Researcher: A histidine on a loop stands out in this mostly helical site. The target is a helix-turn-helix type 11 domain-containing protein from Eubacteriales Family XIII. Incertae Sedis, possibly just one domain of it, and the binder is an antibody Fv.

Target: MIEELIKKFNLSSREIVLVNMLDNATKEHPVTREDIMRTFSVCDRTGRGMIEDLREKGVRVNGTSKDKGYWLIRTQKELDCFLRDYLSKSNTMRRRAENMKYQGEDRQVNLFELL

Starting antibody: VH: EVQLQQSGPELVQPGASVKISCKTSGYSYSTAYIHWVKQSHGKSLEWIGGIYLNNGSTSYKQSFKDKATLTVDKSSSTAYMELNSLTSEDSAVYYCATQLFAYWGQGTLVTVSA VL: DILLTQSPAILSVSPGERVSFSCRASQSVSDVIHWFQQRINGSPRLLIEYSNELASGIPSRFSGSGSGTDFTLTINSVESEDIADYYCQQLYLYPYTFGSGTKLEIK

Predicted starting complex, target first:
């Protein structure tokens, strides 16, 4: 229920409006990046940042960058699929960062340097 | 500039249906969600429902689910609302509006004769 | 549904006076209240977003305040062009609802 979500995550006014839009959306009819830009009078970067802020708080927002749309995750299956893809990309970025750090050097690494 | 142009006034008899249009311009309409709002004589505004112009997906206030039908013609960027089984209580001005209600149509007066 | 009650139904003031419009919600709506102006025979015009943010193109004599259940629209110095009906709207939860309205009259 949206009201419970608003209170649980202490959403800001614009986040409340955005979550209501996302709840009304589907994979077939998502809230697009352009929708966010025009609705909130923000640039694309700020609009994507609003989605990132929701995810940072723990709001389950579905959507990839491919066709530029978002909606709410409604089932455990949807969450598992999203997180598998999301974490896979995170792991790839981590692996690339490690490769850049270790090109030709000793692989003993102080974990605090990576944090 | 975003503009919403509605069809003209309707005078209809009880039991009839009416279809109101809302033509949008000046906006990229992959993004357009058009709200419909009823304003009864001299008073309050009441949300009816809304529709995405790009795909026709709808949402309705529960009390209007059996009264109103929202459709879209993508090729003309026009949203429609059909009101069925009209009674005198349906006499009102009907508006279309953009997401968050920043832009409104000029309104369409529907008068159901007694 | 969240009920928005506006009071009074009619405000009558002289040009240059300060006027305030009240909107009360039946439950907390945080600060997700928008305010609209509707002149006779006109469409609603957005004045205030999110309780206190002035919409684009709106004169600075308009302002808003409040959070939770009690909200206020203020016109600092009323002008004759401000003769209109004023509505609050909550966008906290579907269905979005509007207040009953307050009519502003100028003596």
């Amino acid at each position: 229920m949206i009201e419970e979500l608003i209170k649980k995550f202490n959403l800001s006014s614009r986040e409340i409006v955005l979550v209501n839009m996302l709840d009304n959306a589907t994979k077939e009819h998502p809230v697009t990046r352009e929708d966010i830009m025009r609705t909130f009078s923000v640039c694309d970067r700020t609009g994507r940042g609003m989605i990132e802020d929701l995810r940072e708080k723990g709001v389950r927002v579905n959507g990839t960058s491919k066709d530029k749309g978002y909606w709410l995750i409604r089932t455990q299956k949807e969450l598992d699929c999203f997180l598998r893809d999301y974490l896979s990309k995170s792991n790839t970025m981590r692996r690339r960062a490690e490769n850049m750090k270790y090109q030709g050097e000793d692989r003993q690494v102080n974990l605090f340097e990576l944090l | 500039e975003v503009q919403l142009q509605q069809s003209g006034p309707e005078l209809v008899q009880p039991g009839a249906s009416v279809k109101i249009s809302c033509k949008t311009s000046g906006y990229s309409y992959s993004t357009a969600y058009i709200h419909w709002v009823k304003q009864s004589h001299g008073k309050s505004l009441e949300w009816i429902g809304g529709i995405y112009l790009n795909n026709g997906s709808t949402s309705y206030k529960q009390s209007f689910k059996d009264k109103a039908t929202l459709t879209v013609d993508k090729s003309s960027s026009t949203a429609y609302m059909e009101l069925n089984s009209l009674t005198s209580e349906d006499s009102a001005v009907y508006y279309c509006a953009t997401q968050l209600f920043a832009y409104w149509g000029q309104g369409t007066l529907v008068t159901v004769s007694a | 549904d969240i009920l928005l009650t506006q009071s009074p139904a009619i405000l009558s003031v002289s040009p240059g006076e300060r006027v305030s419009f009240s909107c009360r919600a039946s439950q907390s709506v945080s600060d997700v209240i928008h305010w609209f102006q509707q002149r006779i025979n006109g469409s609603p015009r957005l004045l205030i977003e999110y309780s206190n943010e002035l919409a684009s193109g709106i004169p600075s004599r308009f302002s808003g305040s409040g959070s939770g259940t009690d909200f206020t629209l203020t016109i600092n110095s009323v002008e004759s062009e401000d003769i209109a009906d004023y509505y609050c709207q909550q966008l906290y939860l579907y269905p979005y609802t509007f207040g009953s309205g307050t009519k502003l009259e100028i003596k």

Modeller: That is the target's His29; numbering runs sequentially along each chain. Antibody residues are labelled heavy or light, and the rest belong to the target. All structures and binding effects here are computational predictions, not measurements.

Researcher: What happens with heavy A32N and N55R plus light Y92F?

Modeller: The calculation disfavors this variant. Originally, heavy Ala32 grazes Asp35, heavy Asn55 hydrogen-bonds to His29, and light Tyr92 lies against Glu3, Ile6 and Ile16, with a backbone hydrogen bond to Asn20. The variant has no reliable placement, so no single swap can be blamed.

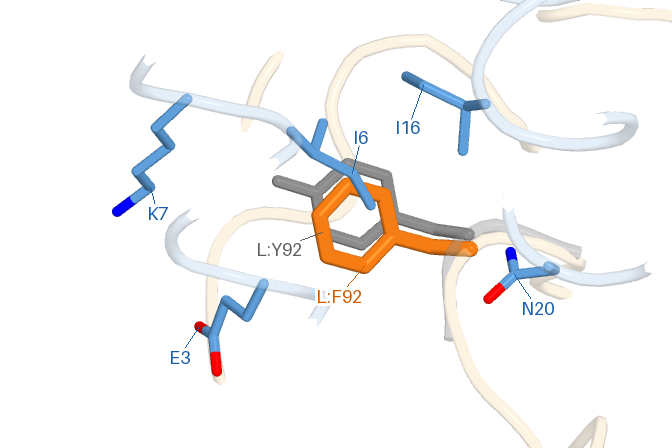
Light Y92F near target Glu3, Ile6, Ile16 and Asn20, with the old side chain gray, the new one orange and target residues blue. Only one of the repeated predictions is pictured each time, with dashes for its possible hydrogen bonds; the discussion ignores those that don't recur across predictions.

Researcher: And heavy S59G with light L93S?

Modeller: They are predicted to destabilize the complex greatly. Heavy Ser59 only brushes Asn24, while light Leu93 covers Ile2 and Glu3. Serine offers much less nonpolar surface, a plausible cost, although the new geometry is uncertain.

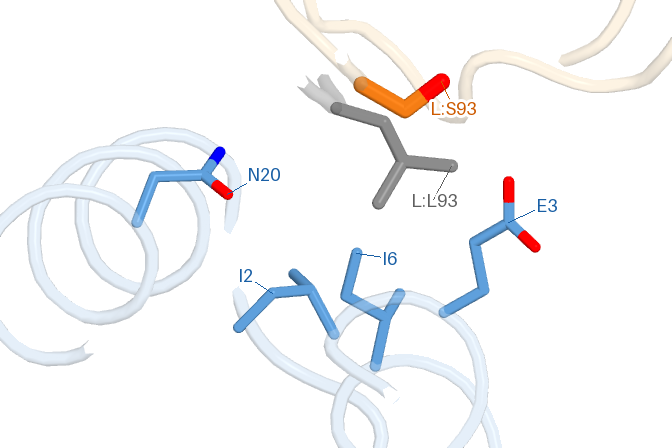
Light L93S beside target Ile2, Glu3, Ile6 and Asn20.

Researcher: How about heavy L100G and light L91N?

Modeller: That pair is strongly disfavored by the calculation. Heavy Leu100 rests against Thr39, and light Leu91 skims Ile16, Val17 and Asn20. Removing one leucine side chain and making the other polar may weaken nonpolar packing, but no dependable pose confirms it.

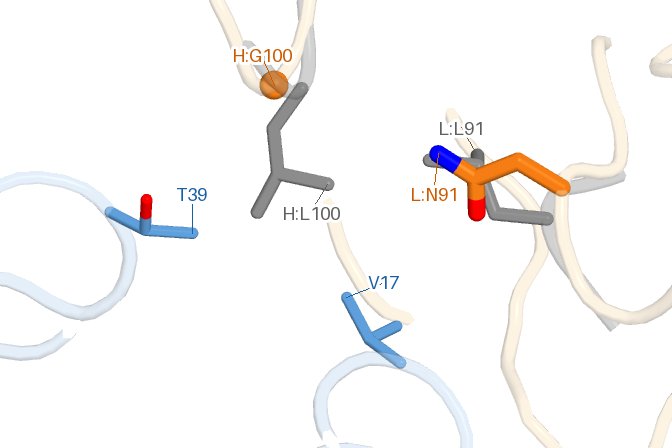
Light L91N and heavy L100G, overlaid on the earlier pose, with target Val17 and Thr39.

Researcher: What about heavy S28N and S59D with light Y92S?

Modeller: A large destabilization is predicted. Heavy Ser28 and Ser59 have only marginal contacts, with Arg38 and Asn24. Losing the light Tyr92 ring beside Ile6 and Ile16 is the likelier problem, though the binder's position is unresolved.

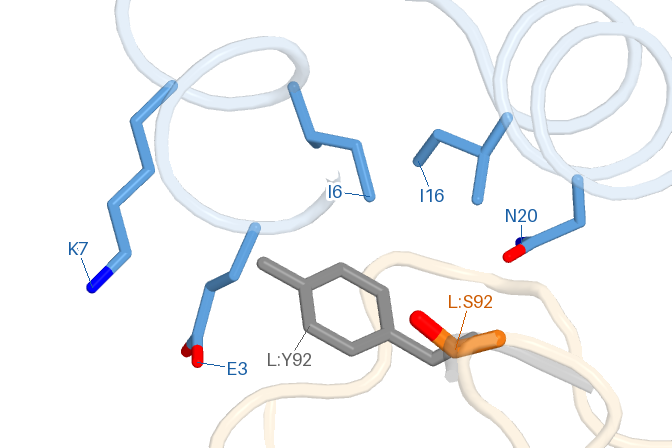
Light Y92S, overlaid on the earlier pose, near target Glu3, Ile6, Ile16 and Asn20.

Researcher: Suppose we take heavy S28A and light Y94W.

Modeller: The calculation is essentially indifferent. Heavy Ala28 grazes Arg38 just as serine does. Light Trp94 meets Asn20 more loosely than tyrosine, so the bigger ring brings no evident gain. The starting design remains the current lead.

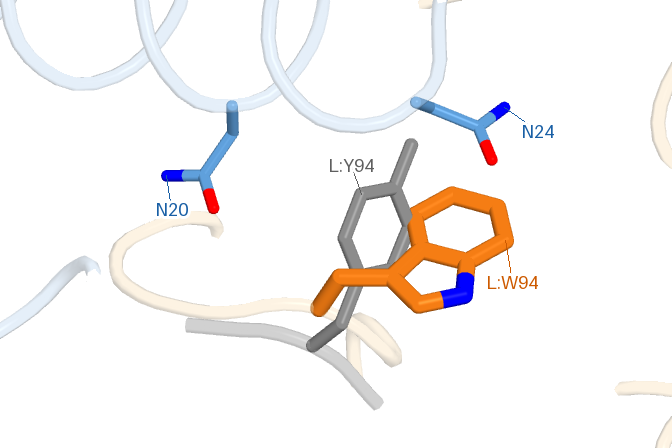
Light Y94W next to target Asn20 and Asn24.

Researcher: What of light Y50W with light L93V?

Modeller: The calculation disfavors them by a wide margin. Light Tyr50 spans Ser13, Arg14 and Val17, where tryptophan may be too bulky, and valine may fall short of light Leu93's reach to Ile2 and Glu3. Without a trustworthy pose, both ideas are conjecture.

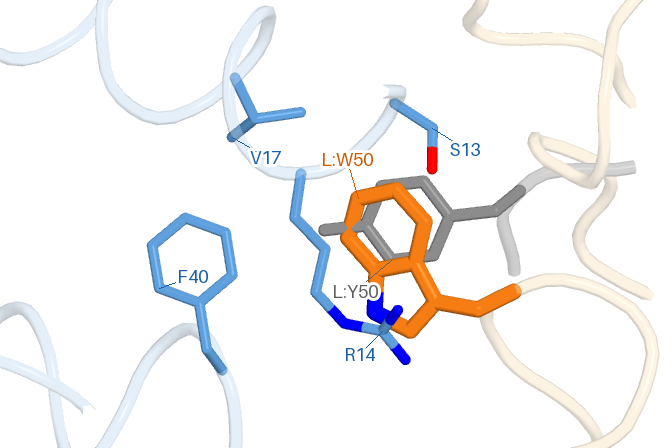
Light Y50W with target Ser13, Arg14, Val17 and Phe40.

Researcher: And light Y50Q together with heavy L100H?

Modeller: This variant is predicted to destabilize the complex severely. Glutamine lacks the flat ring that light Tyr50 lays along the helix, and histidine is more polar than heavy Leu100 beside Thr39. Either could matter; the new contacts cannot be determined.

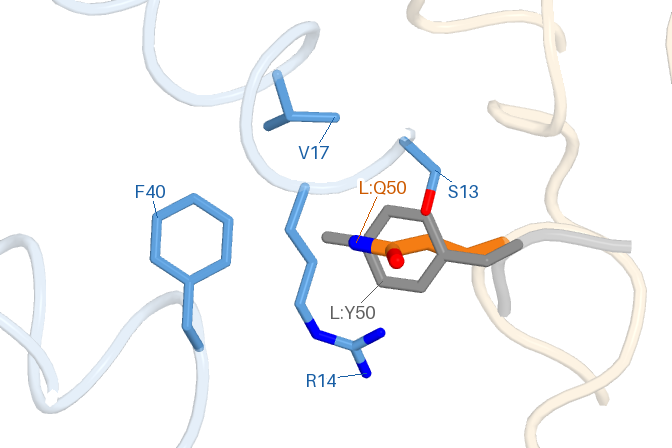
Light Y50Q, overlaid on the earlier pose, near target Ser13, Arg14, Val17 and Phe40.

Researcher: How does heavy N55S fare with light E53Q and L91V?

Modeller: It is heavily disfavored by the calculation, with no credible pose. Neutral glutamine cannot keep light Glu53's salt bridge to Arg14. However, the other swaps also shorten heavy Asn55 at His29 and light Leu91 near Val17, so the charge's contribution isn't isolated.

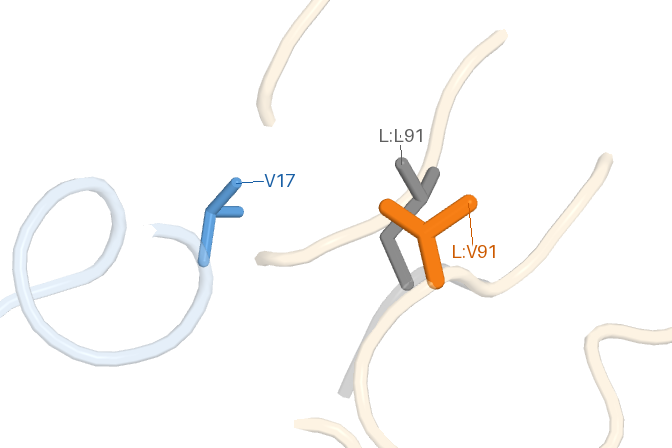
Light L91V, overlaid on the earlier pose, beside target Val17.

Researcher: What do heavy Y27R and light V32M do?

Modeller: They are predicted to destabilize the complex. Heavy Tyr27 lies just within reach of Arg38, which could repel another arginine. Light Val32 nestles against Ser13 and Ile16, perhaps leaving little room for methionine. The variant's placement is too uncertain to tell.

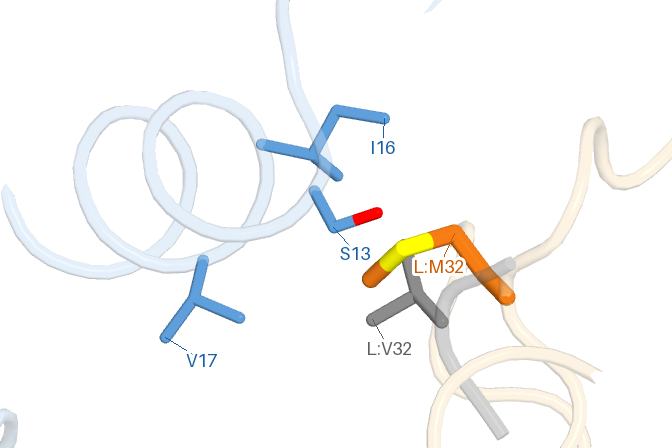
Light V32M near target Ser13, Ile16 and Val17.

Researcher: What about heavy N55S with heavy S57G?

Modeller: The calculation favors this pair, which becomes the current lead. Before, heavy Asn55 hydrogen-bonds to His29 and heavy Ser57 leans on it. Now heavy Ser55 keeps close contact, and both positions make hydrogen bonds to His29 involving the backbone. Smaller residues may let the loops approach more closely. N55S also appears in a disfavored variant, so its partners evidently matter.

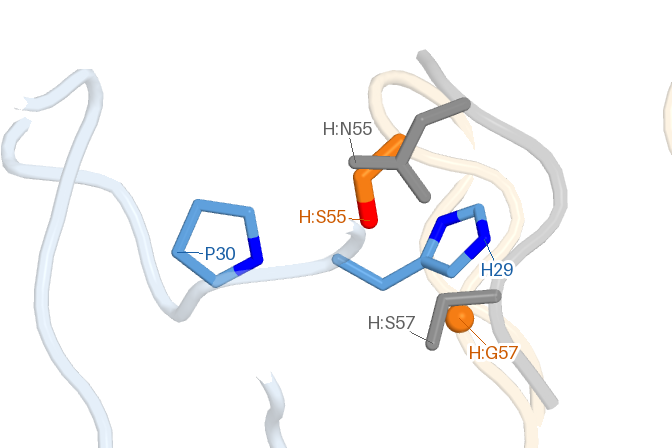
Heavy N55S and S57G by target His29 and Pro30, with the old binder overlaid on the new pose.

Researcher: From there, heavy S30Q and L100P with light L93T?

Modeller: That combination is disfavored by the calculation. Heavy Gln30 loses serine's faint contact with Glu34, while heavy Pro100 still meets Thr39. Light Thr93 merely skims Ile2 and Asn20 instead of covering Ile2 and Glu3, again suggesting that leucine's length is useful.

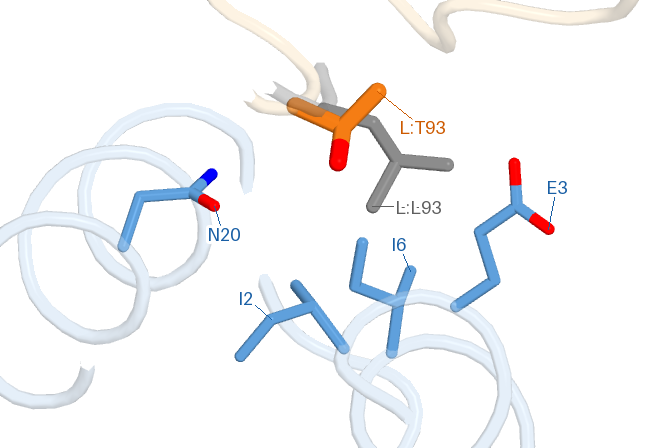
Light L93T among target Ile2, Glu3, Ile6 and Asn20.

Researcher: And heavy Y52L with heavy Q99G?

Modeller: They are predicted to stabilize the complex, and both enter the current lead. Heavy Tyr52 only brushes Met21, Val31 and Asp35, whereas leucine settles against the latter two. Heavy Gly99 gives up glutamine's packing with Met21 and Thr39, just grazing Arg38 and Thr39. Leucine may simply fit better, though glycine could help by freeing space.

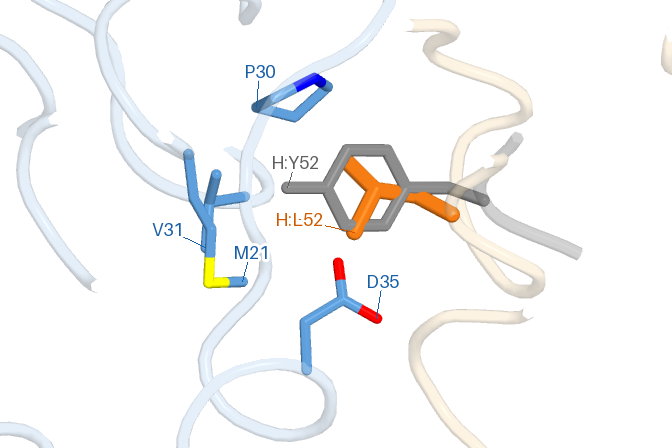
Heavy Y52L with target Met21, Pro30, Val31 and Asp35.

Researcher: How about Y27L, Y33G and G99A, all heavy?

Modeller: Predicted stability is about unchanged, so the current lead stays. Heavy Leu27 loses a weak Arg38 contact, heavy Gly33 loses tyrosine's contact with Met21, and heavy Leu100 comes away from Val17. Heavy Ala99 sits more firmly against Thr39, which may compensate.

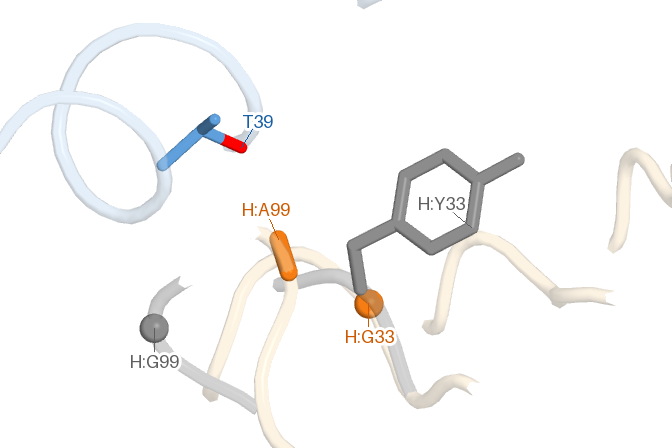
Heavy G99A and Y33G with target Thr39, the old binder overlaid on the new pose.

Researcher: What happens with heavy L52V and T58E plus light Q27A?

Modeller: The calculation strongly disfavors them. Heavy Val52 loses Val31 and scarcely reaches Asp35, heavy Glu58 loses threonine's slight contact with Asn24, and light Ala27 cannot make glutamine's hydrogen bond to Glu3. These losses across the site probably add up.

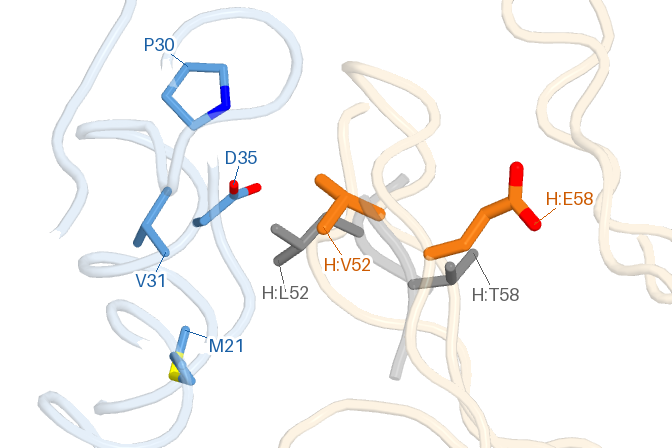
Heavy L52V and T58E, with target Met21, Pro30, Val31 and Asp35.

Researcher: And heavy Y29Q with light S30E and V32F?

Modeller: The complex is predicted to be far less stable, and no convincing pose emerges. Heavy Tyr29 and light Ser30 only skim Arg38 and Ile16, respectively. Phenylalanine, like methionine earlier, may crowd light Val32's spot against Ser13 and Ile16, though neither swap is tested alone.

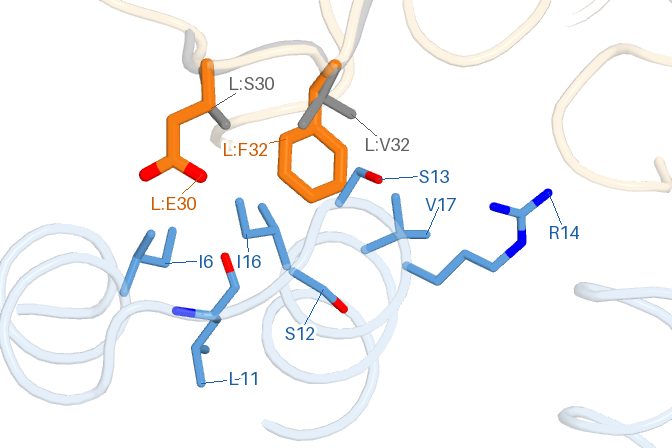
Light V32F and S30E, overlaid on the earlier pose, near target Ser13, Ile16 and Val17.

Researcher: What of heavy G57P and light D31W?

Modeller: This variant is disfavored by the calculation. Heavy Gly57's contact with His29, only faint in the current lead, disappears with proline, and heavy Ser59 slips off Asn24. Proline's rigid backbone may distort that loop. Light Trp31 grazes Ser13 no better than aspartate.

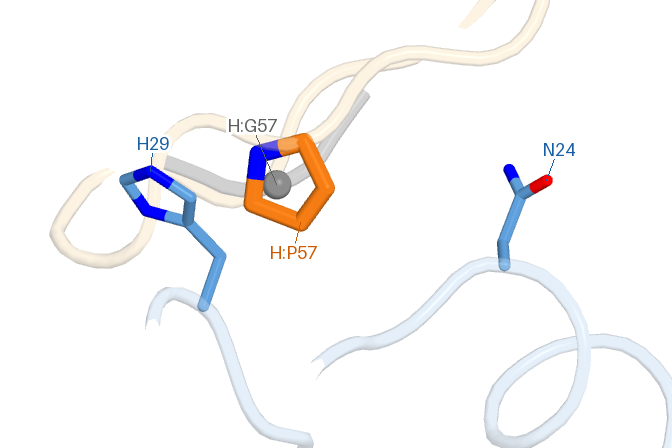
Heavy G57P near target Asn24 and His29.

Researcher: How do heavy Y33I and L53M fare?

Modeller: They are predicted to stabilize the complex and are carried into the current lead. Heavy Ile33 meets Met21 as tyrosine does, and heavy position 53 has no consistent target contact either way. Light Tyr94 gains a backbone hydrogen bond to Asn20, while heavy Leu52 loses its packing with Asp35. These contacts don't clearly explain the gain.

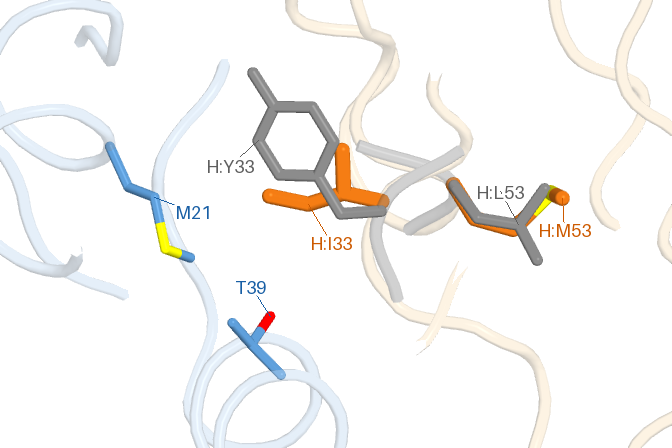
Heavy Y33I and L53M, with target Met21 and Thr39.

Researcher: And S28E, I33Y and S59I, all heavy?

Modeller: The calculation favors them, making this the current lead. Heavy Tyr33 keeps the Met21 contact and adds a hydrogen bond to Asn24, which isoleucine's side chain cannot offer. Heavy Ile59 lies against Asn24 as serine does, and heavy Thr58 gains a backbone hydrogen bond there. Heavy position 28 stays clear of the target.

Meanwhile, heavy Ser55 loses a hydrogen bond to Pro30's backbone, and light Tyr94 loses its Asn20 backbone bond and its Asn24 contact. The new bonds to Asn24 may outweigh that. Since the previous gain comes with tyrosine removed, its value may depend on its neighbors.

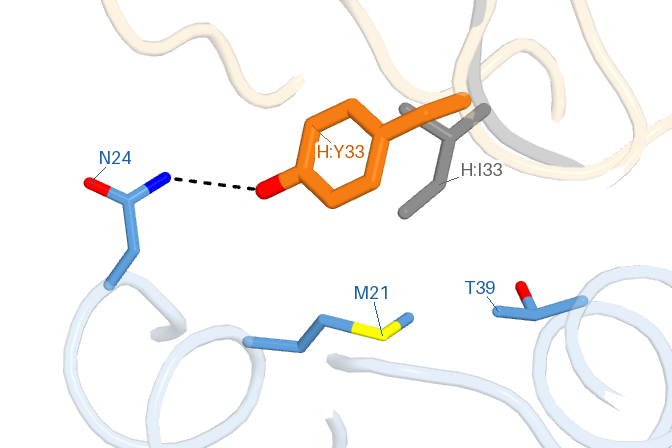
Heavy I33Y with target Met21, Asn24 and Thr39.

Researcher: Which design is best overall?

Modeller: That last variant, which the calculation favors far above the start, with a confidently predicted interface. It carries heavy S28E, Y52L, L53M, N55S, S57G, S59I and Q99G, and the original light chain.

Final antibody: VH: EVQLQQSGPELVQPGASVKISCKTSGYEYSTAYIHWVKQSHGKSLEWIGGILMNSGGTIYKQSFKDKATLTVDKSSSTAYMELNSLTSEDSAVYYCATGLFAYWGQGTLVTVSA VL: DILLTQSPAILSVSPGERVSFSCRASQSVSDVIHWFQQRINGSPRLLIEYSNELASGIPSRFSGSGSGTDFTLTINSVESEDIADYYCQQLYLYPYTFGSGTKLEIK

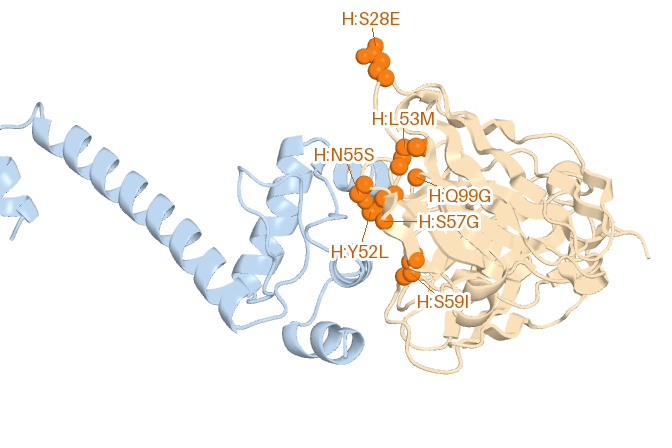
The final complex, target pale blue and binder pale orange, with side chains that differ from the start as orange spheres.

Researcher: So what does this target want from a binder?

Modeller: On the light chain, the predictions favor aromatic Tyr92 across Glu3, Ile6 and Ile16, Tyr50 against Ser13 and Arg14, compact Val32 at Ile16, and Leu93 at Glu3. Acidic light Glu53 pairs with Arg14, light Gln27 hydrogen-bonds to Glu3, and light Tyr92 and Tyr94 engage Asn20.

On the heavy chain, they favor small Ser55 and Gly57 by His29, Leu52 at Asp35, and Leu100 against Val17 and Thr39, with little bulk at neighboring position 99. Heavy Tyr33, Thr58 and Ile59 surround Asn24, heavy Asn54 hydrogen-bonds to Thr32 and Asp35, and heavy Tyr27, Tyr29 and Ala32 flank Arg38.

The predictions argue against enlarging light Val32, shortening light Leu93 or heavy Leu52, replacing light Tyr50, Tyr92 or heavy Leu100, neutralizing light Glu53, and putting proline at heavy 57. Because the swaps come in groups, each of those cautions is an inference.